User: Which surface does this 92-residue minibinder cover on its target, the RlpA-like protein double-psi beta-barrel domain-containing protein from Bdelloidea?

Target: MAGSDYSTCGTNRARSLDENDEKIYTAALNQVQFDPYTVSGIPSTNPVCQKKAIVKGSKGEIVVRFVDRCRDCKEGNIALTYDGFMAVAGELGNGHTDIAWHFL

Starting binder: GPIHRGRALLDLEDARDAVRNQPLSVPQLLDMFQALFRIGMEHRGDPAVAKALEERRADIKRALSRRKLPAHINVLFDVLLASQEKRHAANQ

The predicted pose of the binder on its target:
């Protein structure tokens, strides 16, 4: 994908806010759960694009919108922005934190 | 719908943007550097991850160099960086 400012889903990777003032973070879904739904080899048309999920961590829970594919993520894993990661984990630690999540 | 269990990982592209665009404190920058090192160790066989981590480390180093830091923090940072470079080379 050309340019670091755009995601697999064609959306700016920077976080976005819902117009109703709810904080929604952007996230990348692991390739194992992303790839089966990619239509005709065109990742931006994947139904996962723009789907929301609740992500629960040890220090909080957030709502995310999937805008990208995480190539190096194992099944069940997601990649979060710095702000989203801090909201669920409260600290960077070793760069990952255990979560439970489900699609909305 | 079903509940998925796994890990959240720090997004490397966003980490670079946070270092460049957010007013991170010195402790936050050092924590970011260490987190990026740990991610690298978990993915040490992937050249794309190694390249991305190198770029993020360079960004953090530049951000720290622009700050007036106590001398002992500069020494600590240099030691951490040298240690990570040595481990990375040994794992190649």
């Amino acid at each position: 994908m050309a340019g670091s400012d755009y995601s697999t889903c064609g959306t700016n990777r920077a976080r976005s806010l819902d117009e109703n003032d709810e904080k929604i973070y952007t996230a990348a879904l692991n390739q194992v759960q992303f790839d089966p739904y990619t239509v005709s080899g065109i990742p931006s048309t994947n139904p996962v694009c723009q789907k929301k999920a609740i992500v629960k961590g040890s220090k909080g829970e957030i709502v995310v919108r999937f805008v990208d594919r995480c190539r190096d993520c194992k099944e069940g894993n997601i990649a979060l922005t710095y702000d989203g990661f801090m909201a669920v984990a409260g600290e960077l630690g070793n760069g990952h934190t255990d979560i439970a999540w489900h699609f909305l | 719908g079903p509940i998925h269990r796994g890990r959240a990982l720090l997004d490397l592209e966003d980490a670079r943007d946070a270092v460049r665009n957010q007013p991170l404190s010195v402790p936050q920058l050092l924590d970011m550097f260490q987190a990026l090192f740990r991610i690298g160790m978990e993915h040490r066989g992937d050249p794309a991850v190694a390249k991305a981590l190198e770029e993020r480390r360079a960004d953090i180093k530049r951000a720290l160099s622009r700050r007036k830091l106590p001398a002992h923090i500069n020494v600590l940072f240099d030691v951490l960086l040298a240690s990570q470079e040595k481990r990375h080379a040994a794992n190649q």

Advisor: It covers the target strands around I78 to L80 and H96 to W101, a hydrophobic patch formed by Y82, F85 and L92, and nearby loops. The binder's first strand pairs with those strands through backbone hydrogen bonds, while its first two helices flank the patch. Every structure and effect described here is computed, not measured. Each mutant is compared with the template, the best binder so far.

User: Predict how D to F at position 31 of the binder affects complex formation.

Advisor: Complex formation is predicted to be disfavoured. In the binder's second helix, D31 only grazes target L92. Phenylalanine rests against that leucine, but binder L10 loses its own contact with it, so the ring may compete for a surface already in use.

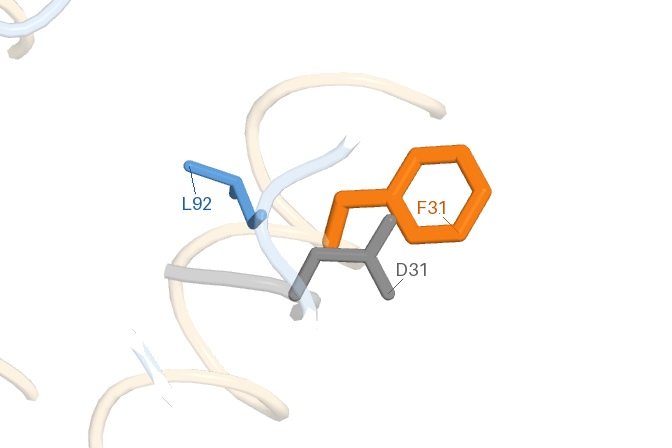
D to F at position 31, with the old side chain gray, the new one orange and target L92 blue. These views use one predicted model apiece and draw its polar contacts as dashes; the text counts only contacts that most of the models share.

User: Is D to H at position 14 likely to hurt the interaction?

Advisor: Yes, it is predicted to. In the binder's first helix, D14 touches target T81 and hydrogen-bonds to the backbone of target Y82. Histidine contacts target R13 and T81 but loses that bond, which probably suits a compact carboxylate. Binder R38 also loses its bond to target G93.

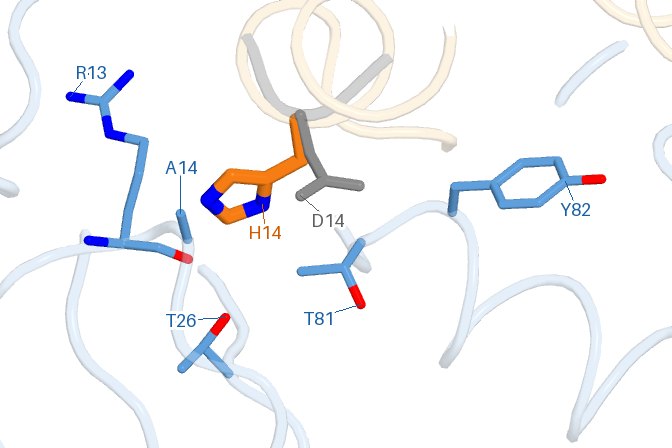
D to H at position 14, with target R13, T81 and Y82.

User: Give a verdict on R to K at position 7: tighter, looser or the same?

Advisor: About the same predicted binding, so the template stays. At this strand position, lysine preserves arginine's backbone bonds to target N77 and I78, its contacts with target H96 and T97, and its salt bridge to target D98.

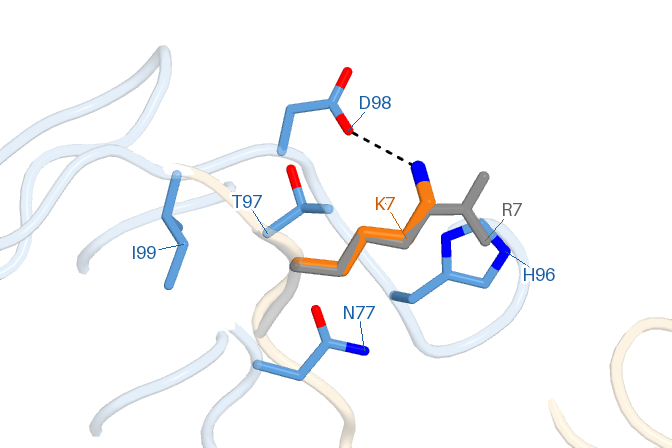
R to K at position 7, with target N77, H96, T97 and D98.

User: What does R to K at position 38 do to complex formation?

Advisor: It is predicted to leave it essentially unaffected, and is not kept. From the second helix, binder R38 touches target G93 and N94 and hydrogen-bonds to the G93 backbone. Lysine retains only the N94 contact, suggesting that the bond contributes little.

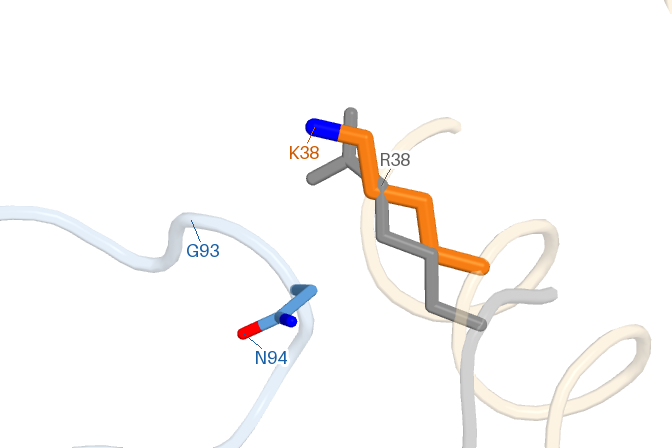
R to K at position 38, with target G93 and N94.

User: Would Q to I at position 28, together with D to W at position 31, hurt?

Advisor: Yes, weaker binding is expected. Binder Q28 hydrogen-bonds to target Y82, whereas isoleucine lies against target L92, G93 and N94. The tryptophan touches and hydrogen-bonds to target H96. Binder L10 and M32 lose target L92, and binder L24 loses target Y82. The second helix appears to shift across the patch, though neither substitution can be blamed alone.

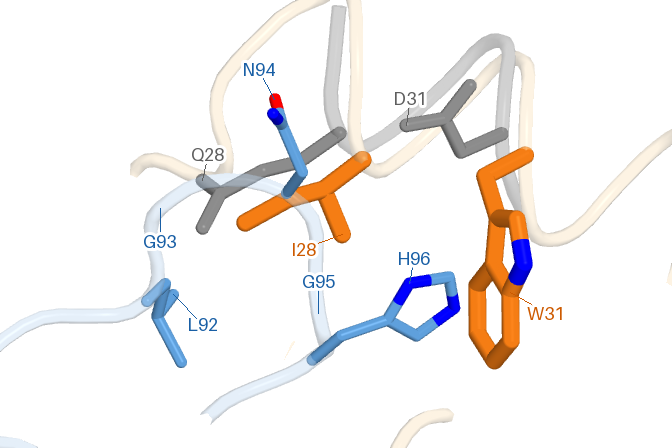
Q to I at position 28 and D to W at position 31, with target L92 to H96 and the old binder laid onto the new pose.

User: Tighter, looser or the same for Q to W at position 28?

Advisor: Looser, by prediction. Tryptophan trades the hydrogen bond to target Y82 for packing against target Y82 and M86. Its bulk may unsettle the patch, since binder L10 and L24 lose target L92 and Y82, respectively.

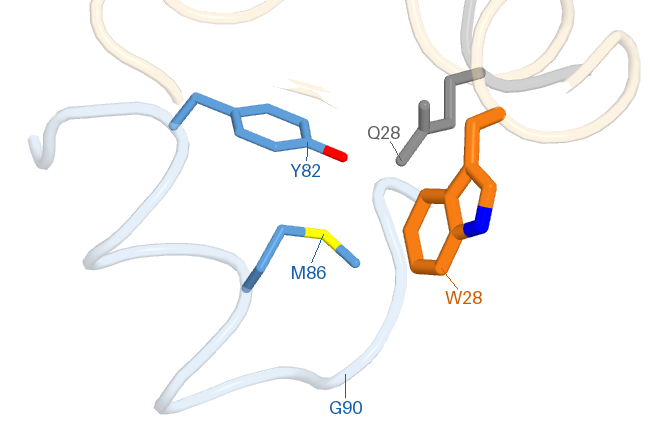
Q to W at position 28, with target Y82, M86 and G90.

User: Predict the effect of L to M at position 9.

Advisor: Complex formation is predicted to be strongly favoured, and this mutant becomes the template. The strand residue keeps its backbone bonds to target I78 and L80 and its contact with target H96, but leaves target C73. Binder D31 gains contact with target L92. Flexible, unbranched methionine may fit more easily than leucine, though the contacts hardly explain so large a gain.

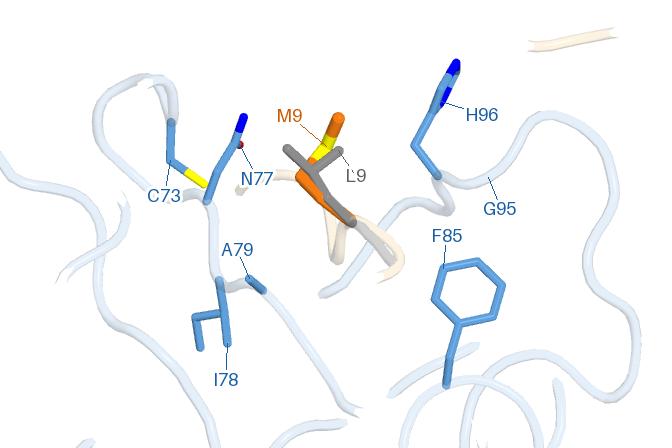
L to M at position 9, with target C73, I78 and H96.

User: Is there likely harm in A to V at position 18 plus N to Q at position 91?

Advisor: No, the pair is predicted to help, and both enter the template. In the first helix, alanine only brushes target R15 and Y82, while the larger valine sits against Y82. Binder position 91 has no lasting contact either way. Elsewhere, binder I39 and E42 gain packing with target H96 and binder H43 with target D72, while binder R7 loses its salt bridge and binder L10 loses target F85 and G95. Valine is a plausible cause, but its effect is not isolated.

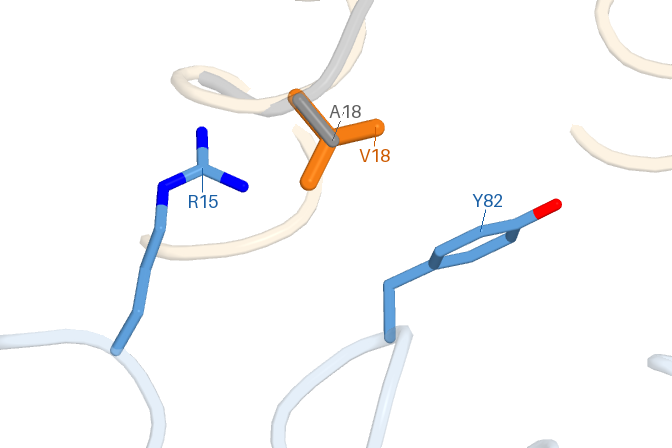
A to V at position 18, with target R15 and Y82.

User: What is the verdict on R to K at position 7 in this template?

Advisor: Looser predicted binding. Lysine keeps the strand contacts and restores the salt bridge to target D98, yet binder I39 and E42 stop packing against target H96. A substitution that is neutral in one background can be costly in another.

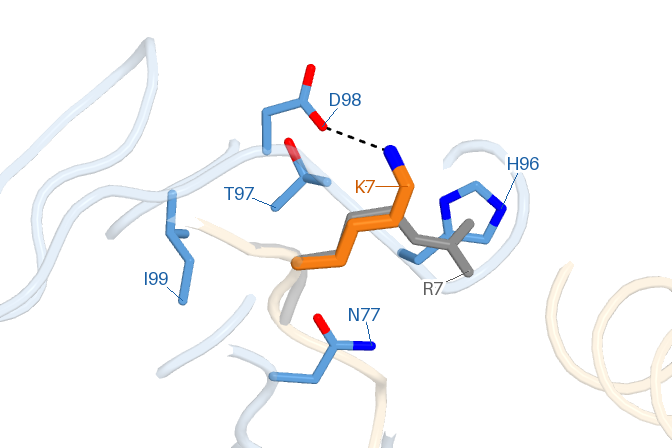
R to K at position 7, with target H96, T97 and D98.

User: How does complex formation respond to R to K at position 5 with L to N at position 24?

Advisor: It is predicted to be strongly disfavoured. Either residue at strand position 5 only skims target G76 and I99, and loop position 24 loses a faint contact with target Y82. Binder H43 leaves target D72, and binder D46 loses a salt bridge to target R71. The damage may be indirect and cannot be assigned to either substitution.

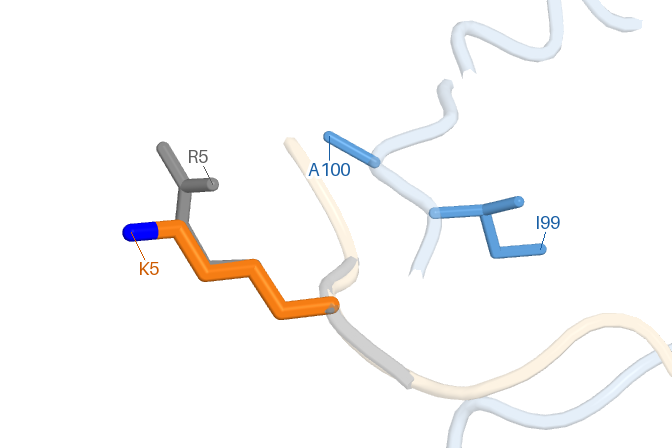
R to K at position 5, with target I99 and A100.

User: Does D to E at position 14 with A to S at position 48 hurt?

Advisor: Yes, that is the prediction. Glutamate keeps the contact with target T81 and the bond to the target Y82 backbone, and adds packing against Y82. Serine, in the third helix, loses alanine's marginal contact with target R71, and binder L10 loses target L92. The longer acid may crowd the patch, but the two effects are not separated.

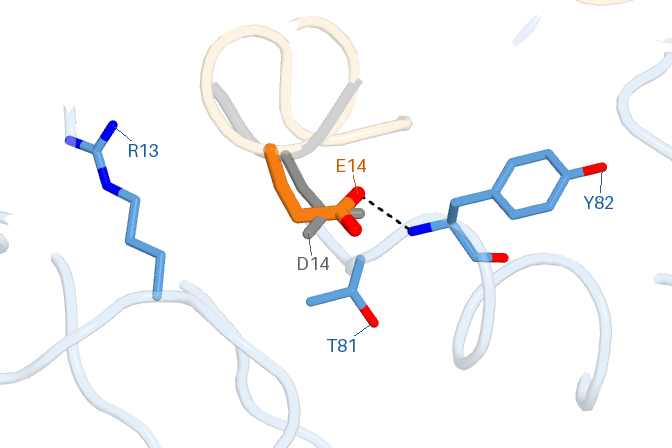
D to E at position 14, with target R13, T81 and Y82.

User: Tighter, looser or the same for H to Y at position 4 with D to E at position 11?

Advisor: Looser, as modelled. Tyrosine keeps the strand's backbone bond and packing with target W101 and lies against target Q33 and F103, but lacks histidine's hydrogen bond to Q33. In the binder loop, glutamate keeps aspartate's contacts with target A79 and L80 and stays near the like-charged target D68. Binder L10 again loses target L92. Either substitution could be responsible.

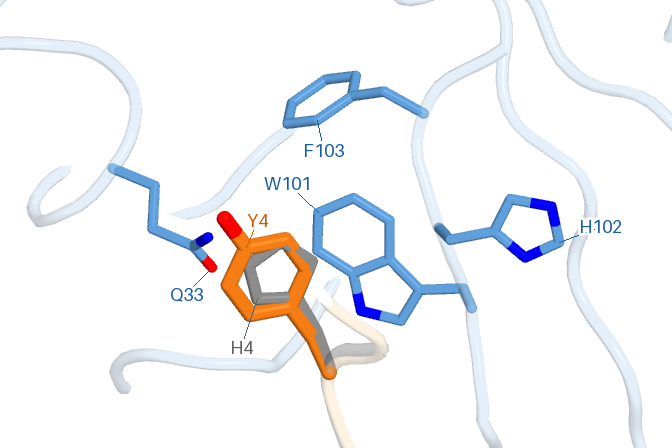
H to Y at position 4, with target Q33, W101 and F103.

User: Predict the outcome of R to M at position 16.

Advisor: Complex formation is predicted to be strongly disfavoured. Neither residue at this first-helix position holds a steady target contact in this background. Binder I39 and E42 lose packing with target H96 and binder D46 loses its bridge to target R71, while binder R7 and L10 regain earlier contacts. These distant shifts offer no clear explanation.

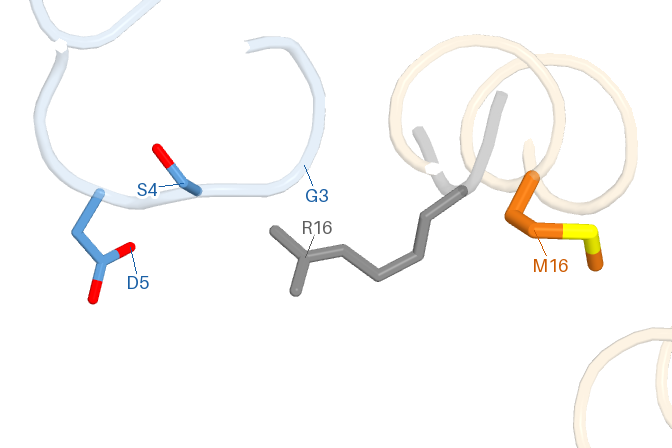
R to M at position 16, with target G3, S4 and D5.

User: Is R to W at position 5 likely to hurt?

Advisor: No, predicted binding stays about the same, and the template is unchanged. Tryptophan settles against target A100, which arginine only grazes. Binder L10 loses target L92 here too, so that loss does not always bring a penalty.

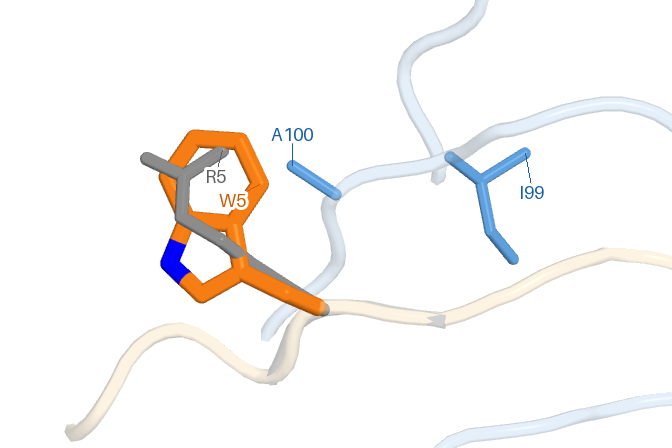
R to W at position 5, with target I99 and A100.

User: Give a verdict on A to P at position 63.

Advisor: Tighter, by prediction, and proline joins the template. Neither residue in this loop engages the target. Binder R7 regains target D98 and binder L10 regains target F85 and G95, while binder I39 and E42 lose packing with target H96 and binder H43 with target D72. Similar shifts accompany the unfavourable position 16 mutant, so they do not explain the gain. Proline may stiffen the loop.

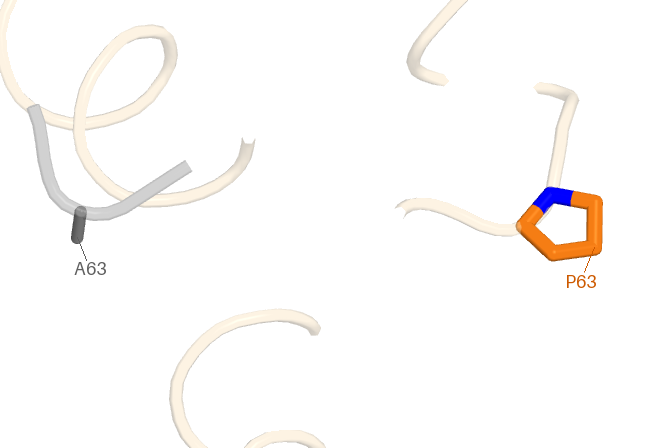
A to P at position 63, with the old binder laid onto the new pose and no target residue near enough to draw.

User: What does D to Y at position 11 do to complex formation?

Advisor: It is predicted to be strongly disfavoured. In this template, binder D11 forms a salt bridge with target R13 and a backbone bond with target L80. The mutant cannot be placed reliably, so its contacts are unknown. Lost charge and added bulk are both plausible causes.

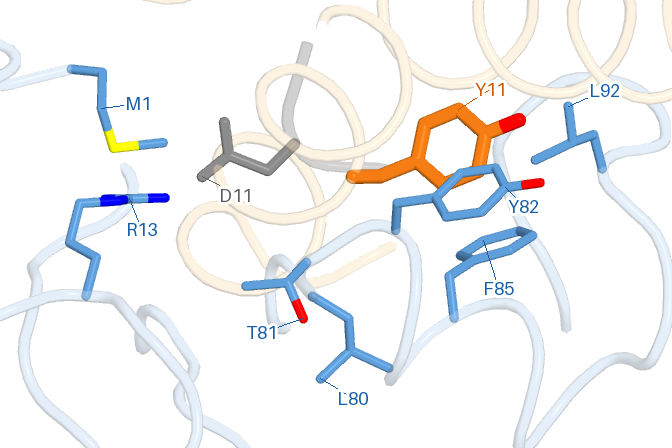
D to Y at position 11, laid onto the template's pose, with target R13, L80, T81 and Y82.

User: Would D to N at position 14 hurt the interaction?

Advisor: Yes, it is predicted to hurt greatly. Asparagine keeps the contact with target T81 and the bond to the target Y82 backbone. However, binder D11 loses its bridge to target R13, and binder E42 and Q84 lose hydrogen bonds to target N94 and D72, respectively. Since the shape scarcely changes, the negative charge probably matters.

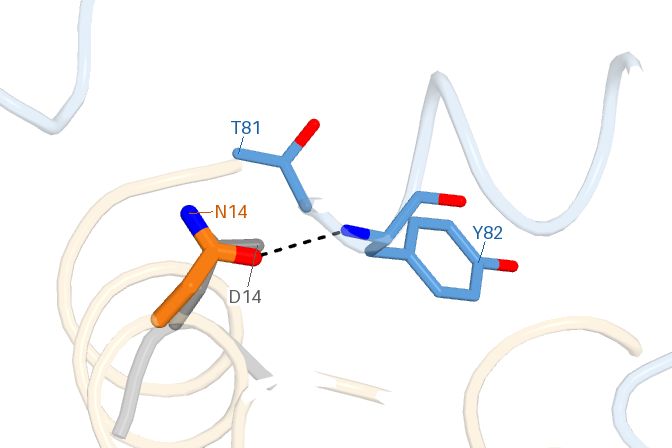
D to N at position 14, with target T81 and Y82.

User: Which design is best overall?

Advisor: It carries L to M at position 9, A to V at position 18, A to P at position 63 and N to Q at position 91, and is predicted to bind far better than the starting binder, with a confidently modelled interface.

Final binder: GPIHRGRAMLDLEDARDVVRNQPLSVPQLLDMFQALFRIGMEHRGDPAVAKALEERRADIKRPLSRRKLPAHINVLFDVLLASQEKRHAAQQ

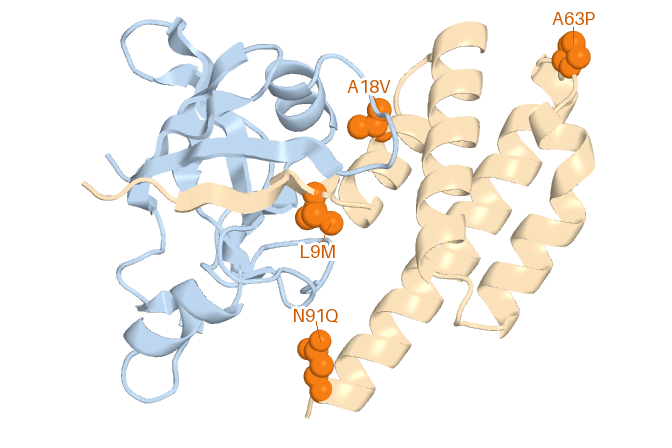
The final complex, with the target pale blue, the binder pale orange and side chains that differ from the start as orange spheres.

User: What does this target want from a binder?

Advisor: The predictions favour a strand and adjoining loop, binder positions 4 to 11, whose backbone pairs with the target's strands. Along it they favour methionine over leucine at 9 and retain H4 against target Q33 and W101, and R7 beside target D98. Nonpolar binder residues A8, L10, V18, M32 and A35 cover the target's Y82, F85 and L92 patch. Short acidic side chains are preferred at binder positions 11 and 14, near target R13 and the Y82 backbone, and proline at 63 helps from outside the interface.

The predictions argue against large aromatics at binder positions 28 and 31, removing the charge at 11 or 14, and methionine in place of binder R16. Even conservative substitutions need checking in each new template, and an added contact alone does not mean tighter predicted binding.